The target is a bacterial DUF2249 domain-containing protein.

Target sequence: MSDPVATVVLDVSSLPAPEPFERIIAALSELSPEGCLRVEHRREPFPLYPFLERAGYSWSVQRASQPMDPAIVLLIWKNPTAGSVRP

Starting binder sequence: SKYSGLEKALRKVIKKIVKVQKNPGLSEKEIRKAMKKIVMDNKKEIRKEMKKAGVKEFEEFEKVMRKVLSGFSEDEKILLIGFIYFILTDD

Predicted structure:
Amino acid sequence: MSDPVATVVLDVSSLPAPEPFERIIAALSELSPEGCLRVEHRREPFPLYPFLERAGYSWSVQRASQPMDPAIVLLIWKNPTAGSVRP
Amino acid sequence: SKYSGLEKALRKVIKKIVKVQKNPGLSEKEIRKAMKKIVMDNKKEIRKEMKKAGVKEFEEFEKVMRKVLSGFSEDEKILLIGFIYFILTDD
Repeated sequence: MSDPVATVVLDVSSLPAPEPFERIIAALSELSPEGCLRVEHRREPFPLYPFLERAGYSWSVQRASQPMDPAIVLLIWKNPTAGSVRP
Repeated sequence: SKYSGLEKALRKVIKKIVKVQKNPGLSEKEIRKAMKKIVMDNKKEIRKEMKKAGVKEFEEFEKVMRKVLSGFSEDEKILLIGFIYFILTDD
């Protein structure tokens, strides 16, 4: 079992608050059912997680071990549910 | 409770945000800009109250905010809490 491959990339690491939060939510509203959003962020977006749970998304978080890597890489995709149909 | 000072500061901010959101003369962009300014203008006071109350993590902040926002919808709570927290903790 592996994370999905990103189909959309969003780098919000240089944006001032609250733009990263707003941009991520906007990008998710446009994400196709089979799509995967890769978010590059400068810190872990804890307030996003309740939104993702409520809106039916799964995600994984990878934290950088080196200074030159993005501090946080978040992969986000829609939950595969019994009522969910992929085209 | 140890959160009473923080709750008071947050309620003041929320009252101002609600007033801006209800203003029919403002566009969506103007509302977002005004909301950011309200939070920024109170950032130092709120962070001081967070320190006094020992609120260091998002989960504790979220709990306090949910009490302040008890009359709001779940969607409103999530979005306002995120909006405010990100501004308060931005470097």

All structures and binding changes described here come from computation, and none has been measured.

## Design 1: F83→T

F83, in the binder's fourth helix, rests against P18 in a target loop. Is F83→T worth making?

Prediction: Probably not; binding is expected to fall. The model no longer places the binder with confidence. In this setting, a small polar threonine may be a poor replacement for an aromatic ring against proline. The starting binder remains the parent sequence, the best so far and the basis for the next design.

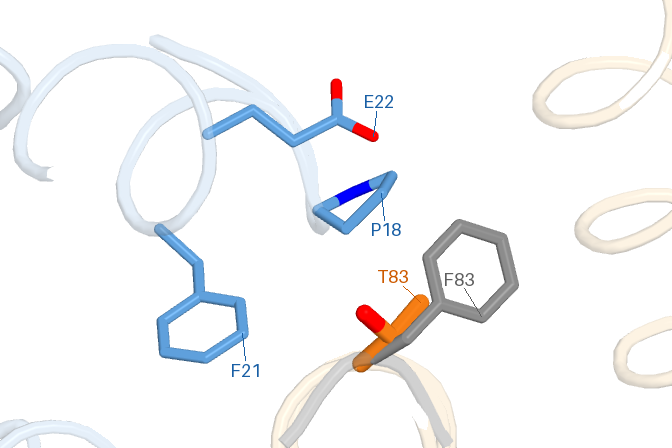
F83→T overlaid on the parent's pose near target P18, F21 and E22, with the old side chain gray, the new one orange and target residues blue. The close-ups each come from a single predicted structure, whose polar contacts are dashed; the description keeps to bonds found in a majority of the models.

## Design 2: I87→V

Consider I87→V, a turn further along the same helix, where isoleucine lies against target A17 and P18. Does it raise, lower or preserve binding?

Prediction: It lowers binding, and the binder's position becomes uncertain. Valine is one carbon shorter, so it may not reach this loop as well. The parent keeps I87.

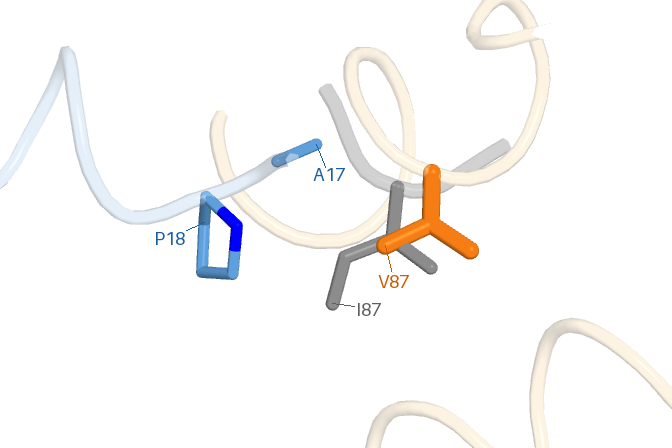
I87→V beside target A17 and P18.

## Design 3: F83→V/D90→E

Binder F83 touches target P18. D90, in the binder's tail, lies against target A17, hydrogen-bonds to its backbone and forms a salt bridge with R42. What is the verdict on F83→V/D90→E?

Prediction: Unfavorable, with much weaker binding and no reliable pose. Glutamate keeps the charge but may overshoot the spot that aspartate fits, while valine removes a ring. Either could be responsible, and neither is kept.

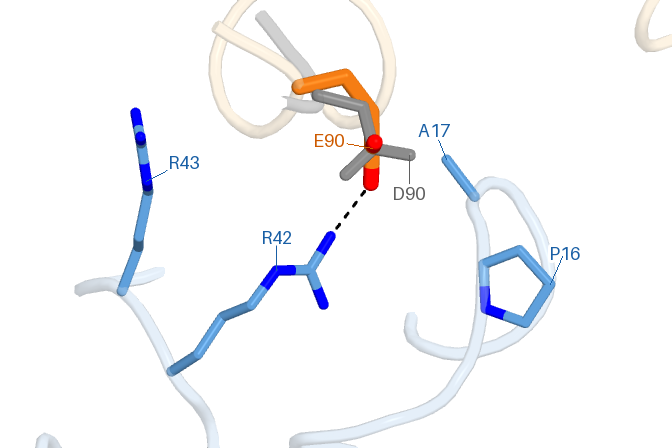
D90→E with target P16, A17, R42 and R43.

## Design 4: E74→N/Y85→R

In the binder's fourth helix, E74 leans on target R54 and Y85 covers target P47. Would E74→N/Y85→R pay off?

Prediction: Probably not; a large loss of binding is expected. No dependable complex emerges. The pair removes a negative charge beside an arginine and replaces a ring on proline with a positive side chain, both plausible costs. The parent is unchanged.

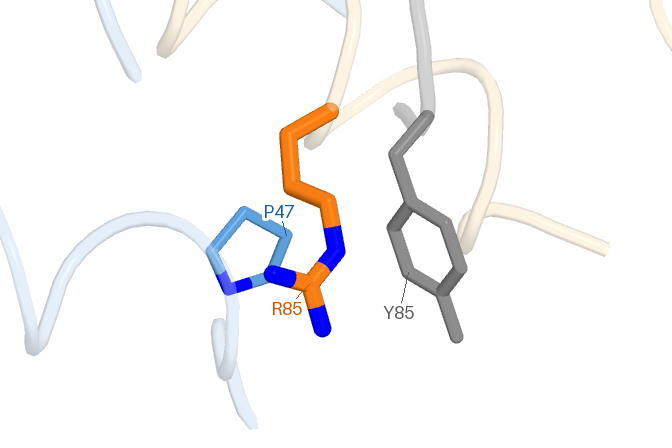
Y85→R next to target P47.

## Design 5: G82→E/F83→L

Consider G82→E/F83→L. Binder G82 only grazes target F21 and P47, and its neighbor F83 meets P18. Does binding rise, fall or hold?

Prediction: It falls sharply, and the model cannot settle on a placement. Glycine may let the helix approach a nonpolar surface where glutamate would be crowded and poorly hydrated. The simultaneous change at 83 leaves that unproven, and both are dropped.

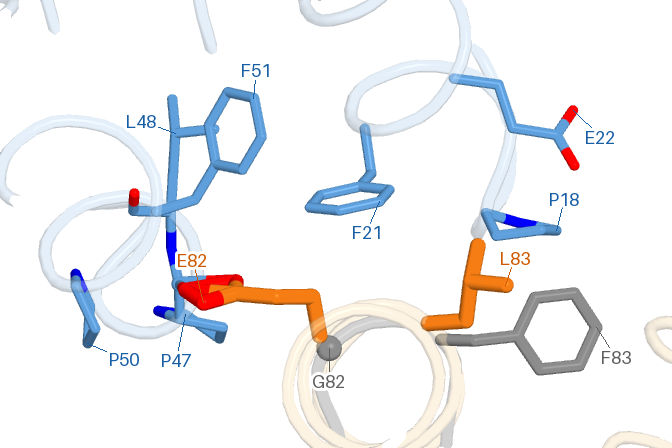
G82→E/F83→L among target P18, F21, E22, P47, L48, P50 and F51.

## Design 6: Q21→L

Q21, in the binder's first helix, makes no lasting contact with the target. What is the verdict on Q21→L?

Prediction: Indifferent, with no real change in binding. Leucine also stays clear of the target, so its nonpolar side chain presumably has nothing there to bury against. The parent keeps Q21.

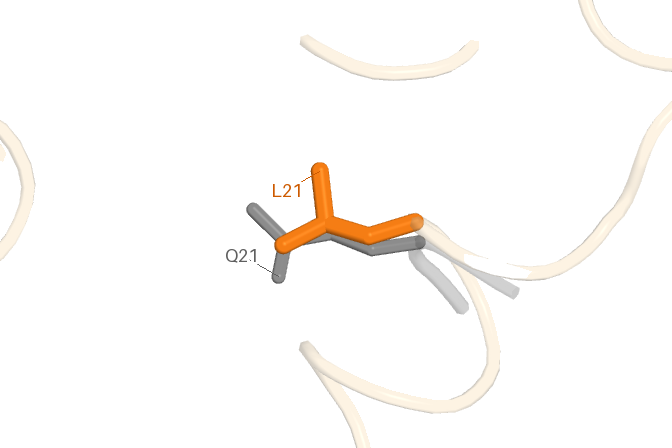
Q21→L, with no target residue near enough to be drawn.

## Design 7: S70→K

S70 sits in the binder loop leading into the fourth helix and has no regular target partner. Is S70→K worthwhile?

Prediction: Probably, yes; a gain in binding is expected. Lysine finds no steady partner on the target either, so the contacts do not explain the improvement. K70 joins the parent sequence.

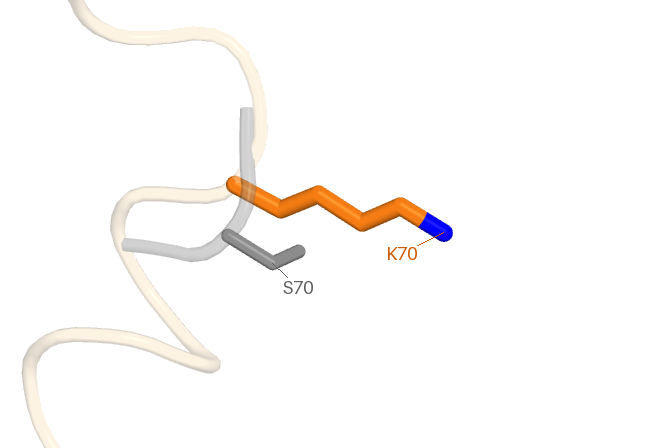
S70→K, with no target residue within drawing range.

## Design 8: D90→W

Consider D90→W, at the binder aspartate that hydrogen-bonds to the backbone of target A17 and pairs with R42. Does it strengthen, weaken or preserve binding?

Prediction: It weakens binding greatly, leaving no trustworthy pose. Tryptophan cannot form the salt bridge or accept a hydrogen bond as a carboxylate does, and its bulk may crowd the target's loops. D90 stays.

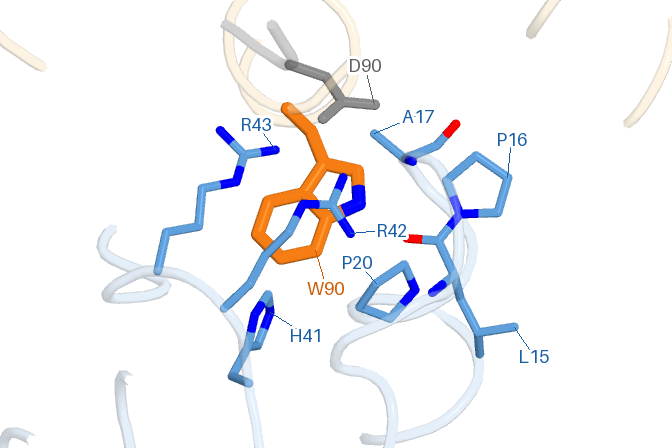
D90→W overlaid on the parent's pose, with target L15, P16, A17, P20, H41, R42 and R43.

## Design 9: E28→K/F83→L

E28, in the binder's second helix, has no sustained target contact, whereas F83 sits against target P18. How does E28→K/F83→L fare?

Prediction: Unfavorably, with far weaker binding and an uncertain placement. Leucine at 83 is the likelier cause, since it lies at the interface and also appears in design 5. It is not tested alone, however, and the charge reversal could contribute. Neither substitution is retained.

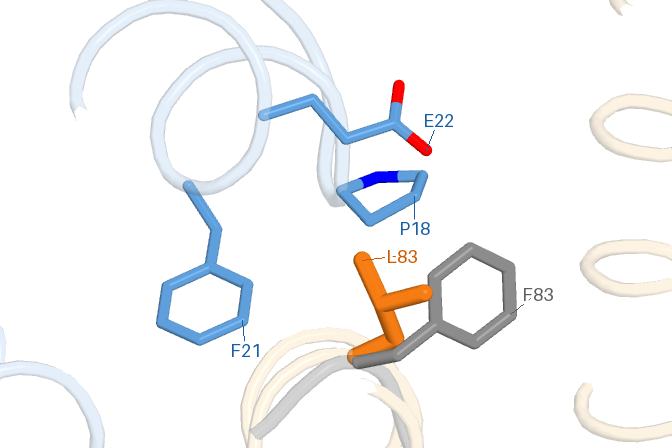
F83→L near target P18, F21 and E22.

## Design 10: F86→Y

F86, in the binder's fourth helix, nestles among target F21, R43, P45 and P47, and its backbone hydrogen-bonds to R43. Is F86→Y worth a try?

Prediction: Probably, yes; binding is expected to strengthen. Tyrosine keeps those contacts, extends to target P18, P20 and H41, and hydrogen-bonds to H41. The added hydroxyl seems to find a polar partner while the ring continues to cover nonpolar surface. Y86 is carried forward with K70.

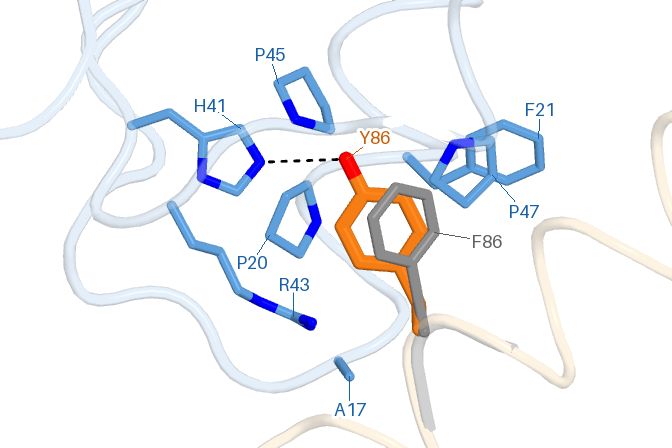
F86→Y surrounded by target A17, P20, F21, H41, R43, P45 and P47.

## Design 11: F83→T/Y86→E

Consider F83→T/Y86→E. Binder F83 contacts target P18, while Y86 spans P18, P20, F21, H41, R43, P45 and P47, with hydrogen bonds to H41 and R43. Does binding go up, go down or stay level?

Prediction: It goes up. T83 still touches P18. E86 gives up the H41 bond and much of the ring's coverage, but keeps P18, F21 and the backbone bond to R43, and adds a salt bridge with R43.

That charge pair may outweigh the lost packing, although the substitutions cannot be credited separately. F83→T alone lowers predicted binding in design 1, so its effect may depend on the surrounding sequence. The parent now carries K70, T83 and E86.

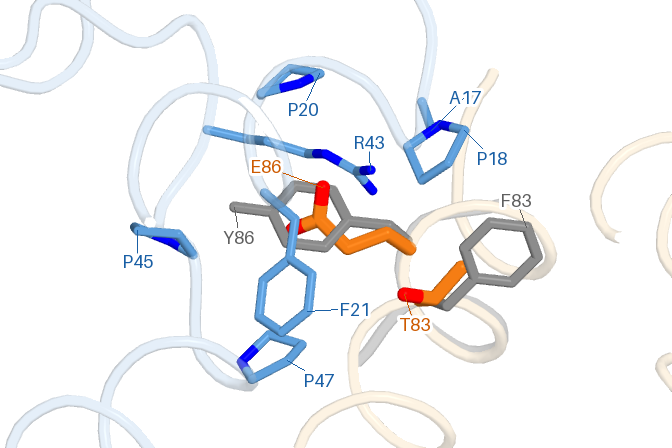
F83→T/Y86→E with target A17, P18, P20, F21, R43, P45 and P47.

## Design 12: F58→L

F58, in the binder's third helix, lies across target F46, P47 and P50. What is the verdict on F58→L?

Prediction: Unfavorable, with weaker binding. Leucine retains F46 and P47 but loses P50, and a new contact between binder E86 and target P47 does not make up the difference. The broader ring probably covers this patch better, and the parent keeps it.

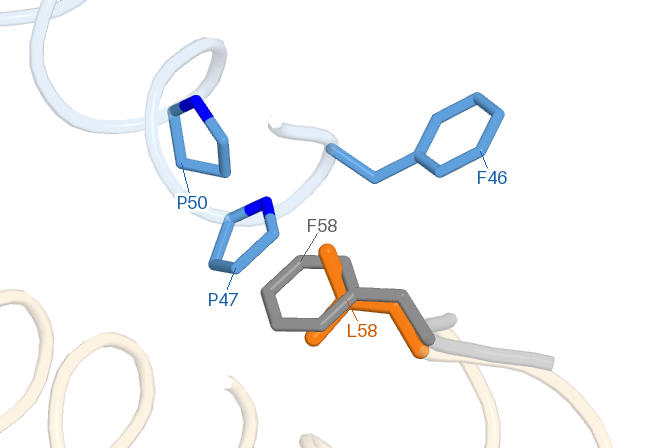
F58→L against target F46, P47 and P50.

## Design 13: E62→D

E62, a turn along the binder's third helix, just brushes target P50. Is there anything to gain from E62→D?

Prediction: Not for binding; little change is expected. The shorter aspartate loses that faint contact, which apparently contributes little. E62 remains.

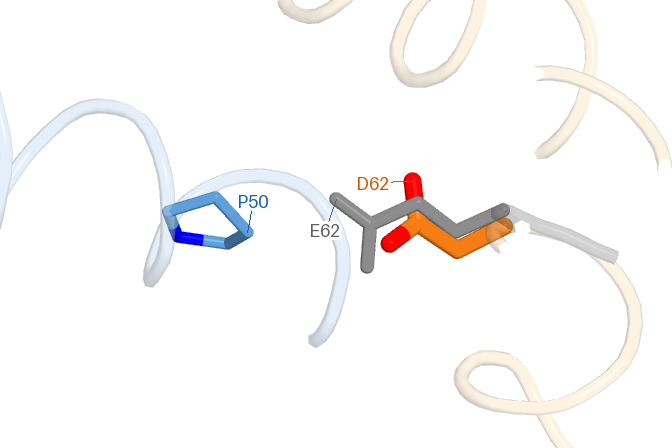
E62→D near target P50.

## Design 14: F58→R

Consider F58→R, at the binder ring that covers target F46, P47 and P50. Does it raise, lower or preserve binding?

Prediction: It lowers binding steeply, and the model loses confidence in the pose. These nonpolar target residues offer arginine no charged partner. Together with the milder loss for leucine, this suggests that both nonpolar character and ring shape matter. F58 stays.

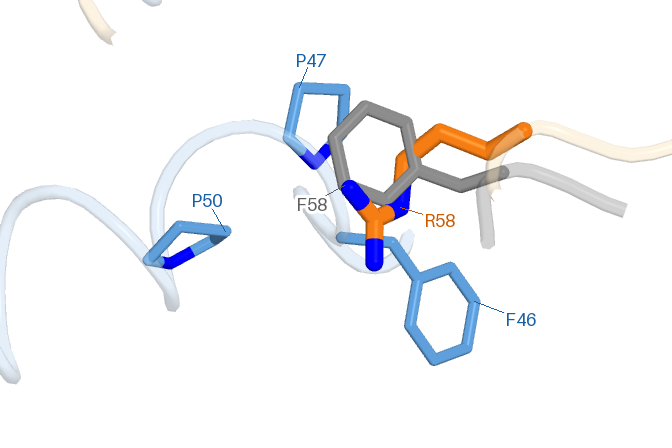
F58→R beside target F46, P47 and P50.

## Design 15: I78→K/D90→N

I78, in the binder's fourth helix, fits against target P50, F51 and R54. Binder D90 bonds to target A17 and R42. Where does I78→K/D90→N come out?

Prediction: Unfavorable, with much weaker binding and no well-defined complex. Lysine would bring a positive charge to a largely nonpolar site beside R54, and neutral asparagine would forfeit the salt bridge with R42. Their shares of the loss are unknown, and both are discarded.

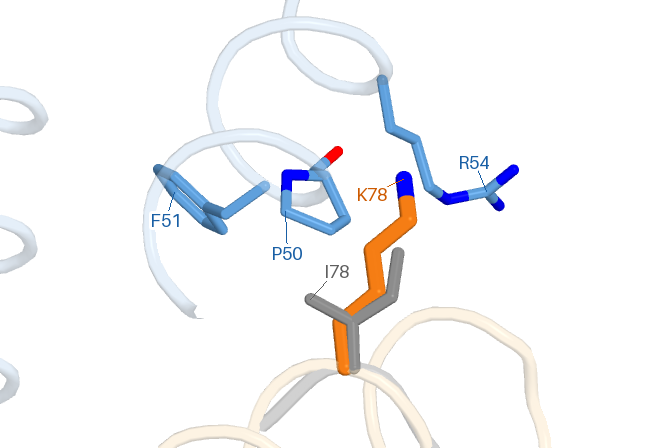
I78→K overlaid on the parent's pose, with target P50, F51 and R54.

## Design 16: E62→K

Binder E62 sits at the fringe of the interface, in light contact with target P50. Is reversing its charge with E62→K worth it?

Prediction: Not for binding, which is expected to stay about the same. Lysine skims P50 much as glutamate does, suggesting that charge matters little here. The parent keeps E62.

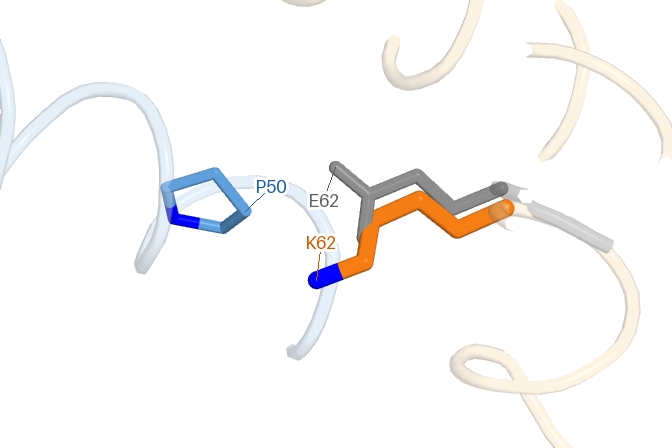
E62→K alongside target P50.

## Design 17: Y85→M

Consider Y85→M, where the binder's tyrosine rests on target P47. Does binding improve, decline or hold?

Prediction: It declines sharply, with no convincing placement of the binder. Methionine is nonpolar but flexible, and lacks the flat face that aromatic rings present to proline. This single substitution points to Y85 as an anchor, and it may also explain part of the loss in design 4. Y85 is retained.

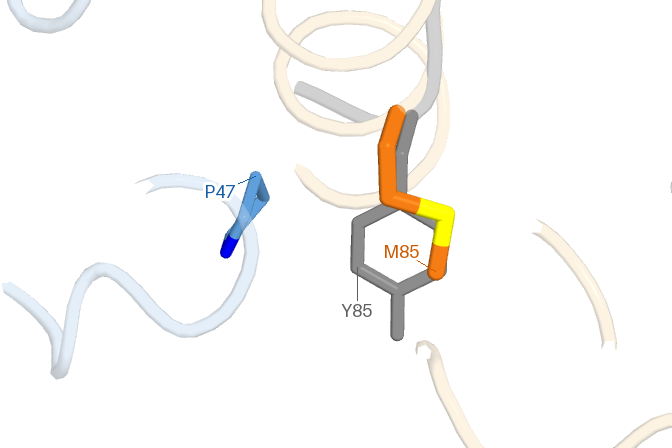
Y85→M by target P47.

## Design 18: D75→H/L79→I

In the binder's fourth helix, D75 forms a salt bridge with target R54, and L79 touches target F21. What is the verdict on D75→H/L79→I?

Prediction: Indifferent, with binding essentially unchanged. H75 has no stable target contact, and I79 makes only glancing contact with F21, I25 and F51. The salt bridge therefore seems dispensable, unless the second substitution offsets its loss. The parent keeps D75 and L79.

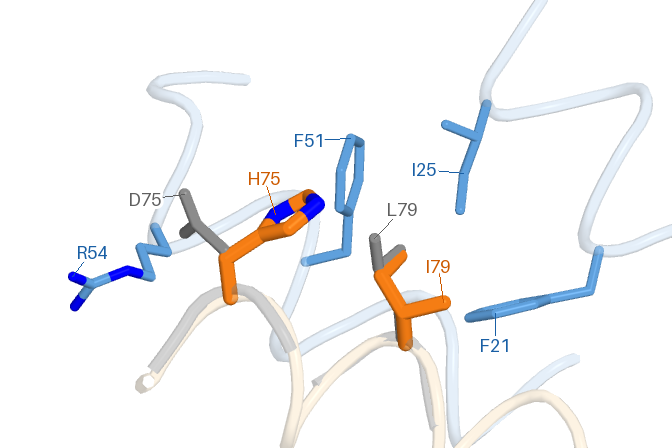
D75→H/L79→I with target F21, I25, F51 and R54.

## What the predictions favor

The best sequence overall is design 11, which differs from the start by S70→K/F83→T/F86→E. It is predicted to bind far better than the starting binder, with a confidently modelled interface.

Final binder sequence: SKYSGLEKALRKVIKKIVKVQKNPGLSEKEIRKAMKKIVMDNKKEIRKEMKKAGVKEFEEFEKVMRKVLKGFSEDEKILLIGTIYEILTDD

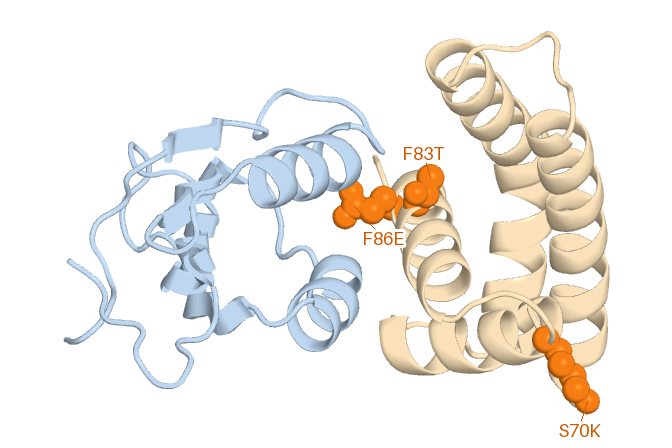
The final complex, with the target pale blue, the binder pale orange and side chains that differ from the start as orange spheres.

The predictions favor nonpolar cover for the target's proline-rich surface, supplied mostly by the binder's fourth helix. Aromatic rings at binder 58 and 85 suit the patch around target P47, and isoleucine at 87 suits A17 and P18 better than valine does. I78 against target P50 and F51, and the small G82, also look worth keeping, though each is changed only as part of a pair.

The target's loop arginines favor well-placed acids: binder D90 for R42 and E86 for R43. Hydrogen bonds from binder K36 to target A17 and from T89 to R43 persist but are untested. Tyrosine also suits position 86, and the best combination pairs glutamate there with threonine at 83. Lysine at 70 is favored for reasons the contacts do not reveal, while positions 21 and 62, and 75 and 79 together, tolerate the changes tried.

The predictions argue against putting charges on the nonpolar patches, removing the rings at 58 or 85, replacing D90, or shrinking F83 while position 86 is still phenylalanine.